Designing a nanobody against somatic embryogenesis receptor kinase 1

The chemical problem at this site is that greasy side chains, mostly leucines and prolines, lie among small polar residues and stretches of loop backbone. A binder has to cover the former without stranding the hydrogen-bonding groups of the latter. The target is a segment of somatic embryogenesis receptor kinase 1 from the Pentapetalae, and the binder is a 117-residue nanobody. All structures and binding effects here are computed predictions, and none comes from a bench measurement.

Target sequence: MGSLSRLILSHNPLGGKIPESLGKLGNLFALELQGNGLSGEIPKEPTEAKNLGIVKLSENGLSGEIPEGILNLENLKEFDVSRNELSGKIPRYKIKLSASSFAGNPGLCGDPLAPCNN

Starting nanobody: QVQLQESGGGLVQPGGSLRLSCAASGFTGDDPPMRWYRQAPGEEREFVAFILDIIDMINYADSVKGRFTISRDNGKNTLYLQMNSLKPEDTAVYFCVATDDYGNDSWGQGTQVTVSS

In silico complex, binder last:
């Protein structure tokens, strides 16, 4: 039943958290939930949605660190977590991402943003 | 063509209950994201509740938490809103909304809920 390939639901005041079960959507290619008042951490389980190529989660209240696995998904082409409450060092990643993909997270540091202190 | 048909609205006293239904048809996939909005006279449309049950993603507006329950009939693309402990401020036209794979919303015609003594 995980036939959903695109979850595009931007600028709705959904609230709540991104559930760990998102990783069960084996055919999911696009996840676009920008502007939804989402909170909590980005779960590690979406890293198991191995076909995921587009991740847009900007303009929410997401917190914690960015999971390394999501940035290193084999098919990842677009990633944007700007304007959240994310923190910590940005994990290494292989695709081309500009600072704009991470901007607006005061707690984030490291390439392509300013270096972390220490 | 996507079609959404709401039903179950009506007049109810404060503290009463209603159950809204929304039958969805015309989607090419299954499990589209679905939600309820409402619009009181002279006001903008307001989010009420959201469900994407395949991943247990459910949320409610703060004003209805604990009183309203969104649910979906297994495999039939029918959306429900159980509304308990109704208050006069819940008076509105309630809309069912579904989103396709490209992010386009389809809206129902709405069903009137009136909470009045």
């Amino acid at each position: 039943m995980g036939s959903l390939s695109r979850l595009i639901l931007s600028h709705n005041p959904l609230g709540g958290k991104i559930p760990e079960s998102l990783g069960k959507l084996g055919n999911l290619f696009a996840l676009e939930l920008q502007g939804n008042g989402l909170s909590g951490e980005i779960p590690k389980e979406p890293t198991e949605a191995k076909n995921l190529g587009i991740v847009k989660l900007s303009e929410n209240g997401l917190s914690g660190e960015i999971p390394e696995g999501i940035l290193n998904l084999e098919n990842l082409k677009e990633f944007d977590v700007s304007r959240n409450e994310l923190s910590g060092k940005i994990p290494r990643y292989k695709i081309k991402l500009s600072a704009s993909s991470f901007a607006g997270n005061p707690g984030l540091c490291g390439d392509p943003l300013a270096p972390c202190n220490n | 063509q996507v079609q959404l048909q709401e039903s179950g609205g009506g007049l109810v006293q404060p503290g009463g209950s209603l159950r809204l239904s929304c039958a969805a048809s015309g989607f090419t996939g299954d499990d589209p994201p679905m939600r309820w909005y409402r619009q009181a006279p002279g006001e903008e449309r307001e989010f009420v509740a959201f469900i994407l049950d395949i991943i247990d993603m459910i949320n409610y507006a703060d004003s209805v938490k604990g009183r309203f329950t969104i649910s979906r009939d297994n495999g039939k693309n029918t959306l429900y809103l159980q509304m308990n402990s109704l208050k006069p401020e819940d008076t509105a036209v309630y809309f069912c909304v579904a989103t396709d794979d490209y992010g386009n919303d389809s809206w129902g015609q709405g069903t009137q809920v009136t909470v009045s003594s």

Numbering runs sequentially along each chain, with no antibody scheme. Every swap is made in the nanobody, and each variant is built on and compared with the incumbent, the best design up to that point.

1. With I55Y, predicted binding weakens sharply. Ile55 in CDR2 nestles against the target's Pro19, Ser21, Leu22 and Leu25, and its backbone hydrogen-bonds to Ser21. The tyrosine version cannot be placed reliably on the target. A long, flat ring probably fits this patch less well than a compact aliphatic group. Ile55 stays.

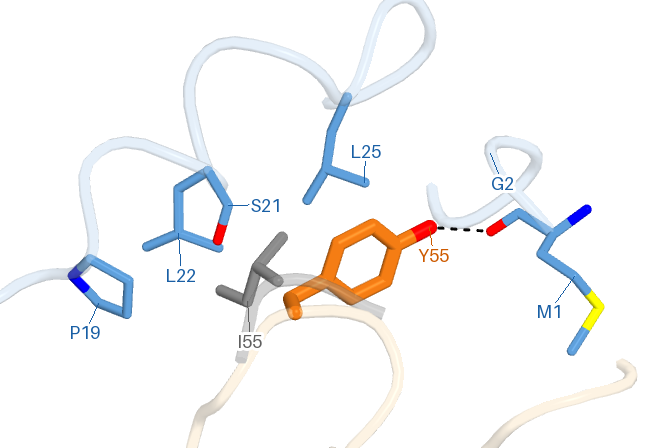
I55Y near the target's Pro19, Ser21, Leu22 and Leu25, with the old side chain gray, the new one orange and target residues blue. Throughout, dashed lines are the polar contacts of just the one model drawn; the text counts only contacts that most of the models share.

2. In the R35N variant, modelled recognition of the target is poorer. Arg35 in CDR1 hydrogen-bonds to the target's Asn12, whereas asparagine makes no lasting contact, presumably for lack of reach. The binder's Ile55 also comes off Pro19. The starting design remains the incumbent.

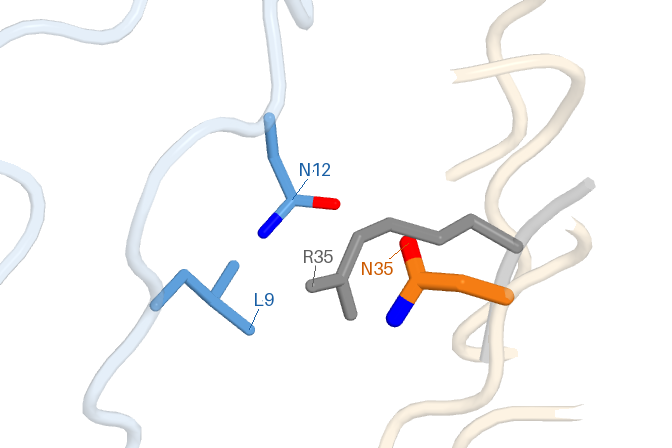
R35N with the target's Leu9 and Asn12.

3. N59Y is expected to raise affinity for the target. Asn59 in CDR2 touches the target's Leu14 and hydrogen-bonds to its backbone. Tyrosine spreads across Leu14, Gly15, Gly16 and Leu38 and hydrogen-bonds to the backbone of Lys17. Glycines leave a flat surface, which plausibly suits a ring. Elsewhere in the binder, Arg35 trades its Asn12 bond for packing on Leu9, Met57 gains Leu7, Phe50 leaves Leu14 and Ile55 leaves Pro19. N59Y is carried forward.

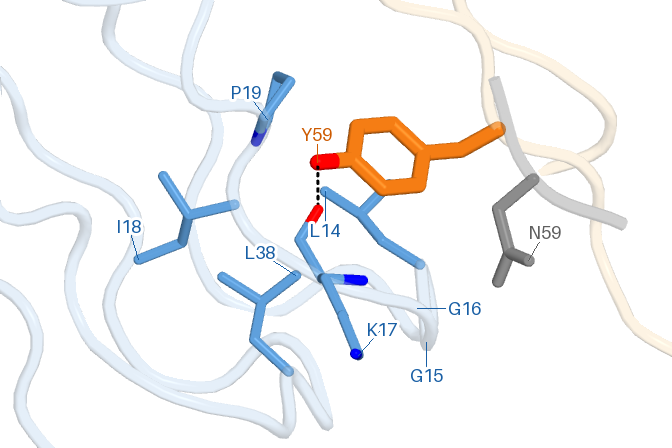
N59Y beside the target's Leu14, Gly15, Gly16, Lys17 and Leu38.

4. With G103S, computed binding improves. Gly103 in CDR3 only grazes the target's Arg6 and Ile8, while serine rests on both and hydrogen-bonds to the Ile8 backbone. The binder's Asp101 gains a hydrogen bond to Ser3 and packing on Ser3 and Leu4, although Leu52 slips off Leu4. A small polar side chain seems to help seat CDR3 along this strand. G103S joins the incumbent.

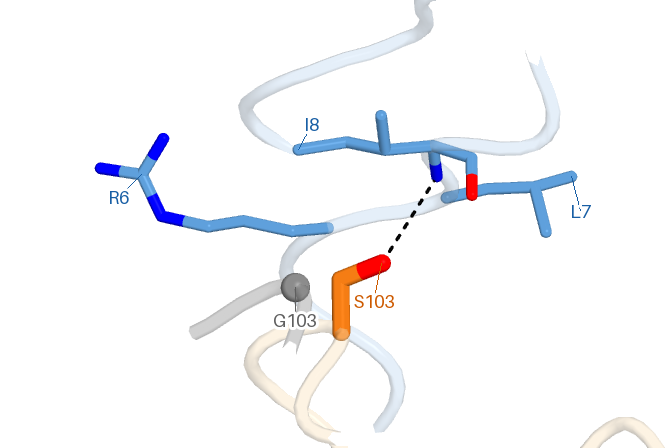
G103S with the target's Arg6, Leu7 and Ile8.

5. In the Y59F/S103E variant, predicted recognition is much poorer. Phe59 still covers the target's glycine loop but has no hydroxyl, and the Lys17 backbone bond disappears. Glu103 touches Ile8 but loses both its backbone bond and the Arg6 contact. The binder's Asp101 also lets go of Ser3. Either swap could be responsible, and neither is kept.

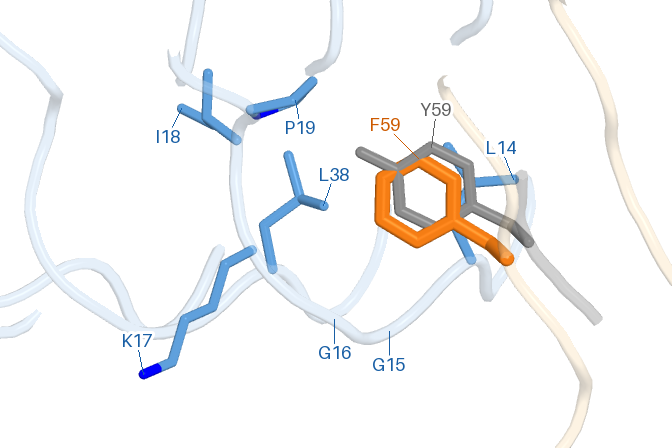
The Y59F swap near the target's Leu14, Gly15, Gly16, Lys17 and Leu38.

6. D31N/T99Q is expected to increase affinity. Position 31 in CDR1 makes no stable contact as either residue. Thr99 in CDR3 has no stable contact by this stage either, but the longer glutamine hydrogen-bonds to the backbone of the target's Ile8. The binder's Asp30 also gains a bond to Ser3. Gln99 offers the more visible explanation, yet removing a charge at 31 could matter too, so the credit stays shared. Both swaps are carried forward.

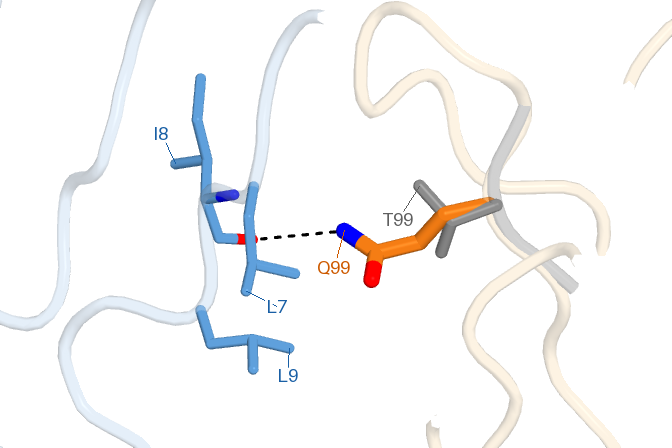
The T99Q swap beside the target's Leu7, Ile8 and Leu9.

7. With L52I, modelled binding holds steady. Leu52 in CDR2 just brushes the target's Leu4 and Leu25, and isoleucine settles on Leu7 instead. These equally sized hydrophobic residues appear interchangeable here. The incumbent keeps Leu52.

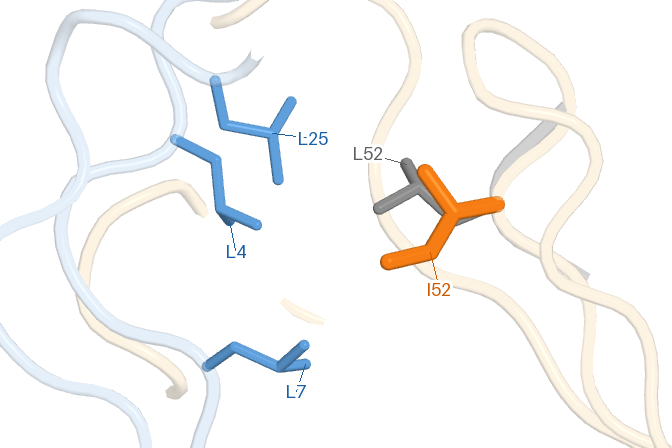
L52I among the target's Leu4, Leu7 and Leu25.

8. In the F50V variant, computed recognition is poorer. Both phenylalanine and valine at this CDR2 position touch the target's Leu9, but with valine the binder loses an Asp30 bond to Ser3 and the Met57 contact with Leu22. The ring's bulk may support the surrounding interface. Phe50 stays.

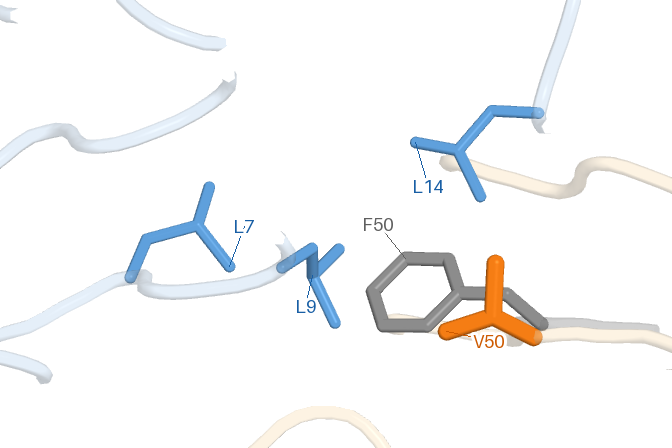
F50V with the target's Leu7, Leu9 and Leu14.

9. D30H is expected to leave affinity essentially intact. Asp30 in CDR1 hydrogen-bonds to the target's Ser3 through both side-chain and backbone groups, while histidine hardly reaches it. Those bonds apparently add little net benefit, perhaps because water can substitute for them. The incumbent is unchanged.

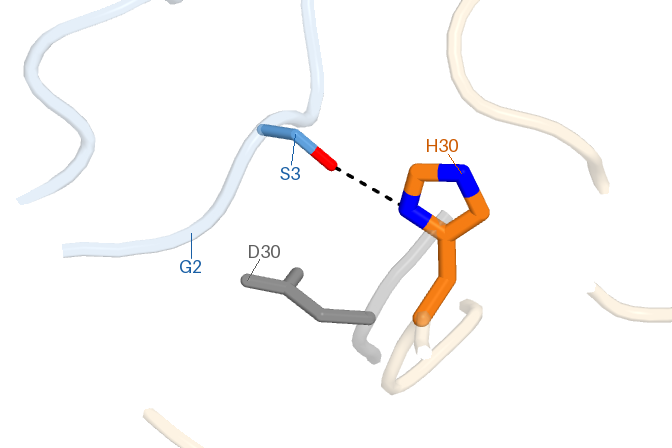
D30H near the target's Gly2 and Ser3.

10. With F50G, predicted binding weakens greatly. The side chain that lies on the target's Leu9 is gone, and no dependable complex emerges. Taken with valine, this suggests that the less hydrophobic bulk position 50 has, the more the interface suffers. The swap is dropped.

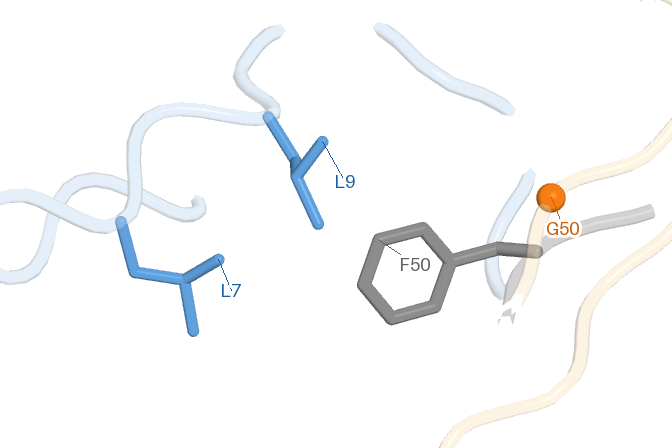
F50G with the target's Leu7 and Leu9.

11. In the L52T variant, modelled recognition is far poorer. Leu52 only skims the target's Leu4 and Leu25, yet threonine leaves the binding arrangement uncertain. Isoleucine is tolerated despite the same branching near the backbone, so threonine's smaller size or polarity is the likelier problem. Leu52 is retained.

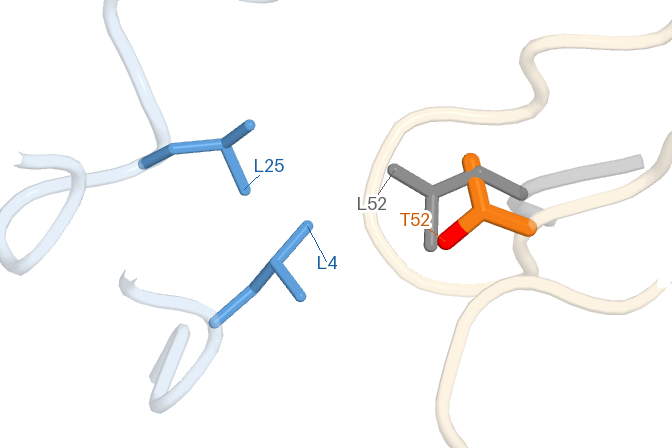
L52T near the target's Leu4 and Leu25.

12. Y59I is expected to lower affinity steeply. Tyr59 covers the target's Leu14, Gly15, Gly16 and Leu38 and bonds to the Lys17 backbone, whereas isoleucine yields no trustworthy placement. Hydrophobicity alone seems insufficient, since isoleucine offers neither a flat face nor a polar group. Tyr59 stays.

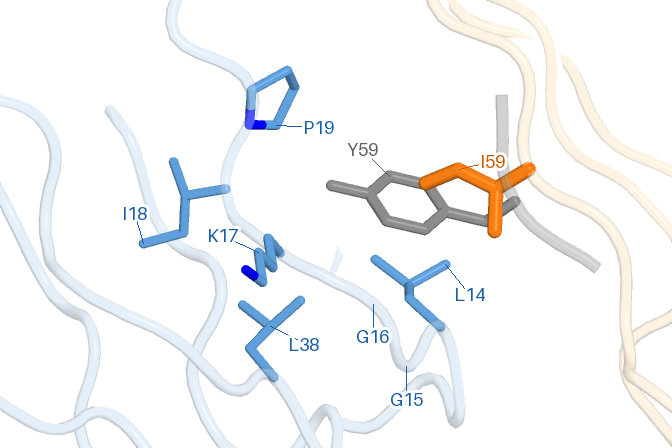
Y59I beside the target's loop from Leu14 to Pro19, and Leu38.

13. With D100G, computed binding weakens. Asp100 in CDR3 has only a glancing contact with the target's Leu4, and glycine has no lasting one. The binder's Gln99 gains a bond to the Arg6 backbone and Leu52 gains Leu4, but Asp30 and Asp101 lose bonds to Ser3. Glycine may loosen the loop that positions Asp101. The swap is not kept.

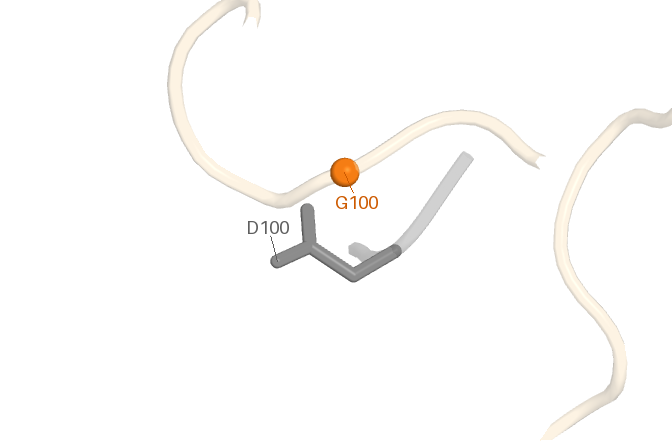
D100G, with the old binder laid onto the new pose and no target residue near enough to draw.

14. In the G29A variant, predicted recognition is much poorer. Either residue at this CDR1 position only grazes the target's Ser3, so direct contact does not explain the drop. The binder's Asp30 loses its backbone-mediated bonds with Ser3, and Tyr102 leaves Ser5. The loop may need a backbone shape that favors glycine, and Gly29 stays.

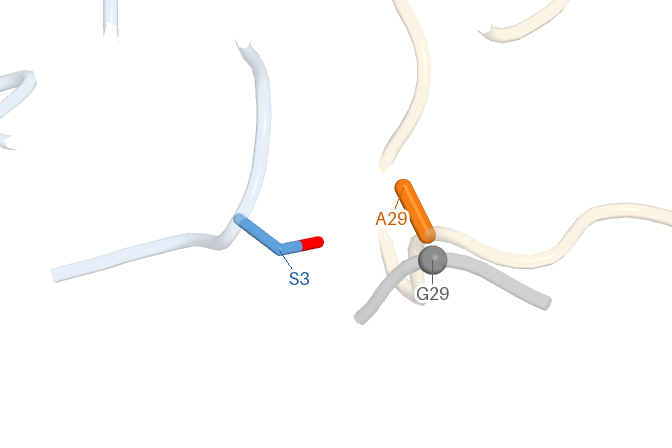
G29A next to the target's Ser3.

15. I54K/Y59R is expected to reduce affinity severely. Ile54 in CDR2 sits against the target's Met1, while lysine merely brushes Gly2. Arg59 touches Leu14 and bonds to the Gly15 and Lys17 backbones, but gives up the ring's packing on Gly15, Gly16 and Leu38. The binder's Asp30 also loses its bonds to Ser3. Lost packing or added charge could be the cause, and the swaps cannot be separated. Both are dropped.

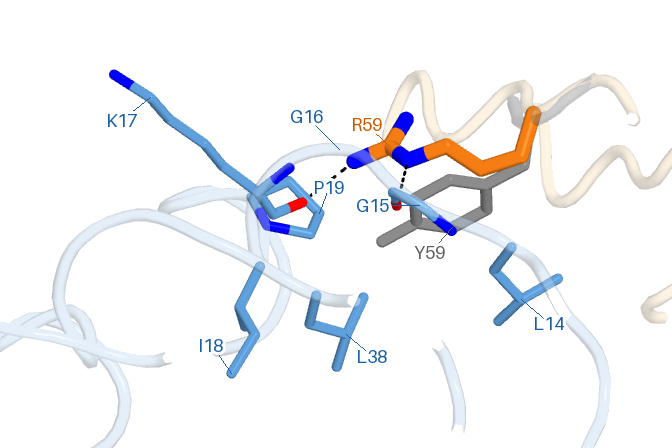
The Y59R swap near the target's Leu14, Gly15, Lys17 and Leu38.

16. With F50E/D101L, modelled binding falls a long way. In the incumbent, Phe50 lies on the target's Leu9, while Asp101 in CDR3 bonds to Ser3, packs against Ser3 and Leu4, and pairs backbone to backbone with Ser5 and Arg6. The variant has no credible placement. Charge beside a leucine and grease beside a serine are both plausible liabilities, and neither swap is kept.

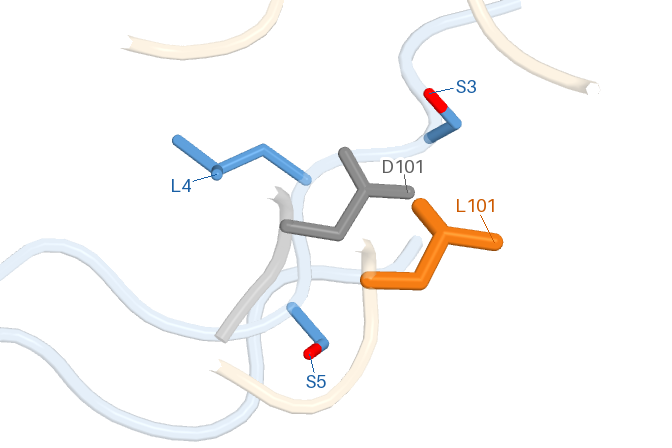
The D101L swap with the target's Ser3, Leu4 and Ser5.

17. In the D101E variant, computed recognition is poorer. Of Asp101's contacts along the target's Ser3 to Arg6 stretch, glutamate retains only a backbone bond to Ser5, and the binder's Asp30 loses its bonds to Ser3. The charge is the same, so the extra methylene probably spoils the fit. Asp101 stays.

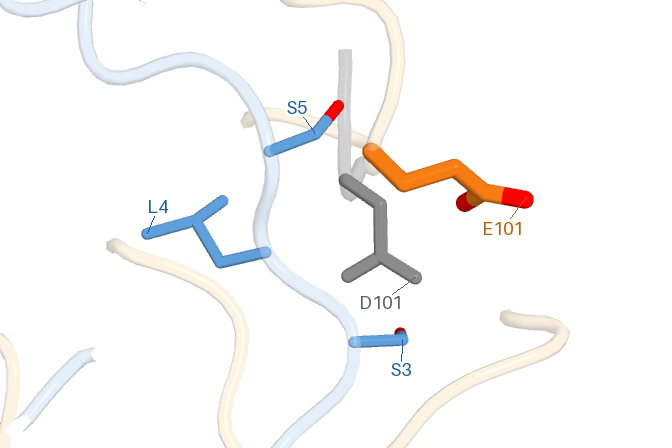
D101E with the target's Ser3, Leu4 and Ser5.

18. S103K is expected to lower affinity. Ser103 lies against the target's Arg6 and Ile8 and bonds to the Ile8 backbone, while lysine finds no stable partner. The binder's Asp30 and Asp101 lose bonds to Ser3, though Gln99 picks up the Arg6 backbone and Leu52 picks up Leu4. Lysine may be too long, and Arg6 may repel it. Ser103 is retained.

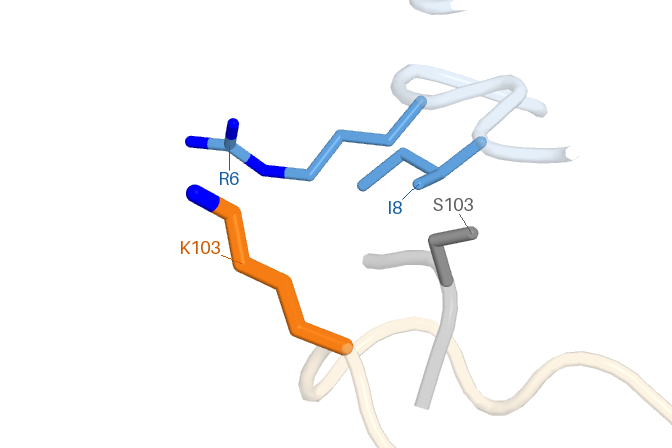
S103K near the target's Arg6 and Ile8, with the old binder laid onto the new pose.

19. With Y102F, predicted binding holds steady. Both rings at this CDR3 position rest on the target's Ser5, so the hydroxyl appears dispensable. The incumbent keeps Tyr102.

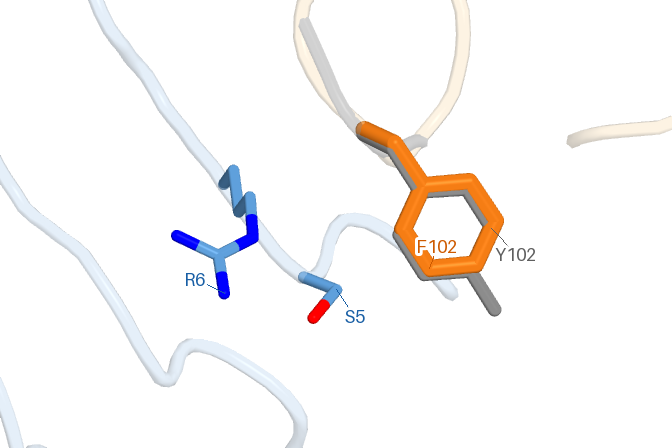
Y102F beside the target's Ser5 and Arg6.

The best design overall is the incumbent from variant 6, carrying D31N/N59Y/T99Q/G103S. It is predicted to bind far better than the starting nanobody, with a confidently modelled interface.

Final nanobody: QVQLQESGGGLVQPGGSLRLSCAASGFTGDNPPMRWYRQAPGEEREFVAFILDIIDMIYYADSVKGRFTISRDNGKNTLYLQMNSLKPEDTAVYFCVAQDDYSNDSWGQGTQVTVSS

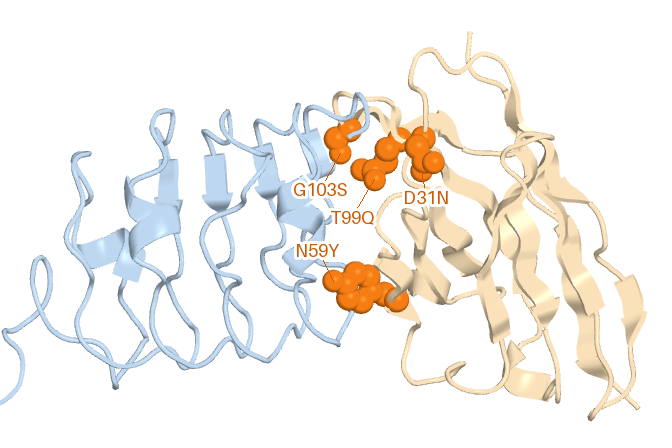
The whole final complex, with the target pale blue, the binder pale orange and side chains that differ from the start as orange spheres.

For this target, the predictions favor hydrophobic cover from CDR2 and closely fitted polar contacts from CDR3. In the binder, that means a large ring at 50 over the target's Leu9, leucine or isoleucine at 52, and isoleucine at 55 against Ser21, Leu22 and Leu25. Position 59 does best with tyrosine, which lies across the target's glycine loop and reaches the Lys17 backbone. Along the target's Ser3 to Ile8 stretch, the models prefer the short Asp101 and Ser103, along with Gln99, whose benefit is seen only together with Asn31. The binder's Phe47 and Tyr37 also meet the target around Asn12, but are untested.

The predictions allow some freedom at binder positions 30 and 102. They disfavor shrinking 35 or 50, a small polar residue at 52, tyrosine at 55, isoleucine at 59, and longer charged side chains at 101 or 103. They also favor leaving Gly29 and Asp100 alone, since residues that scarcely touch the target may still shape the loops that do.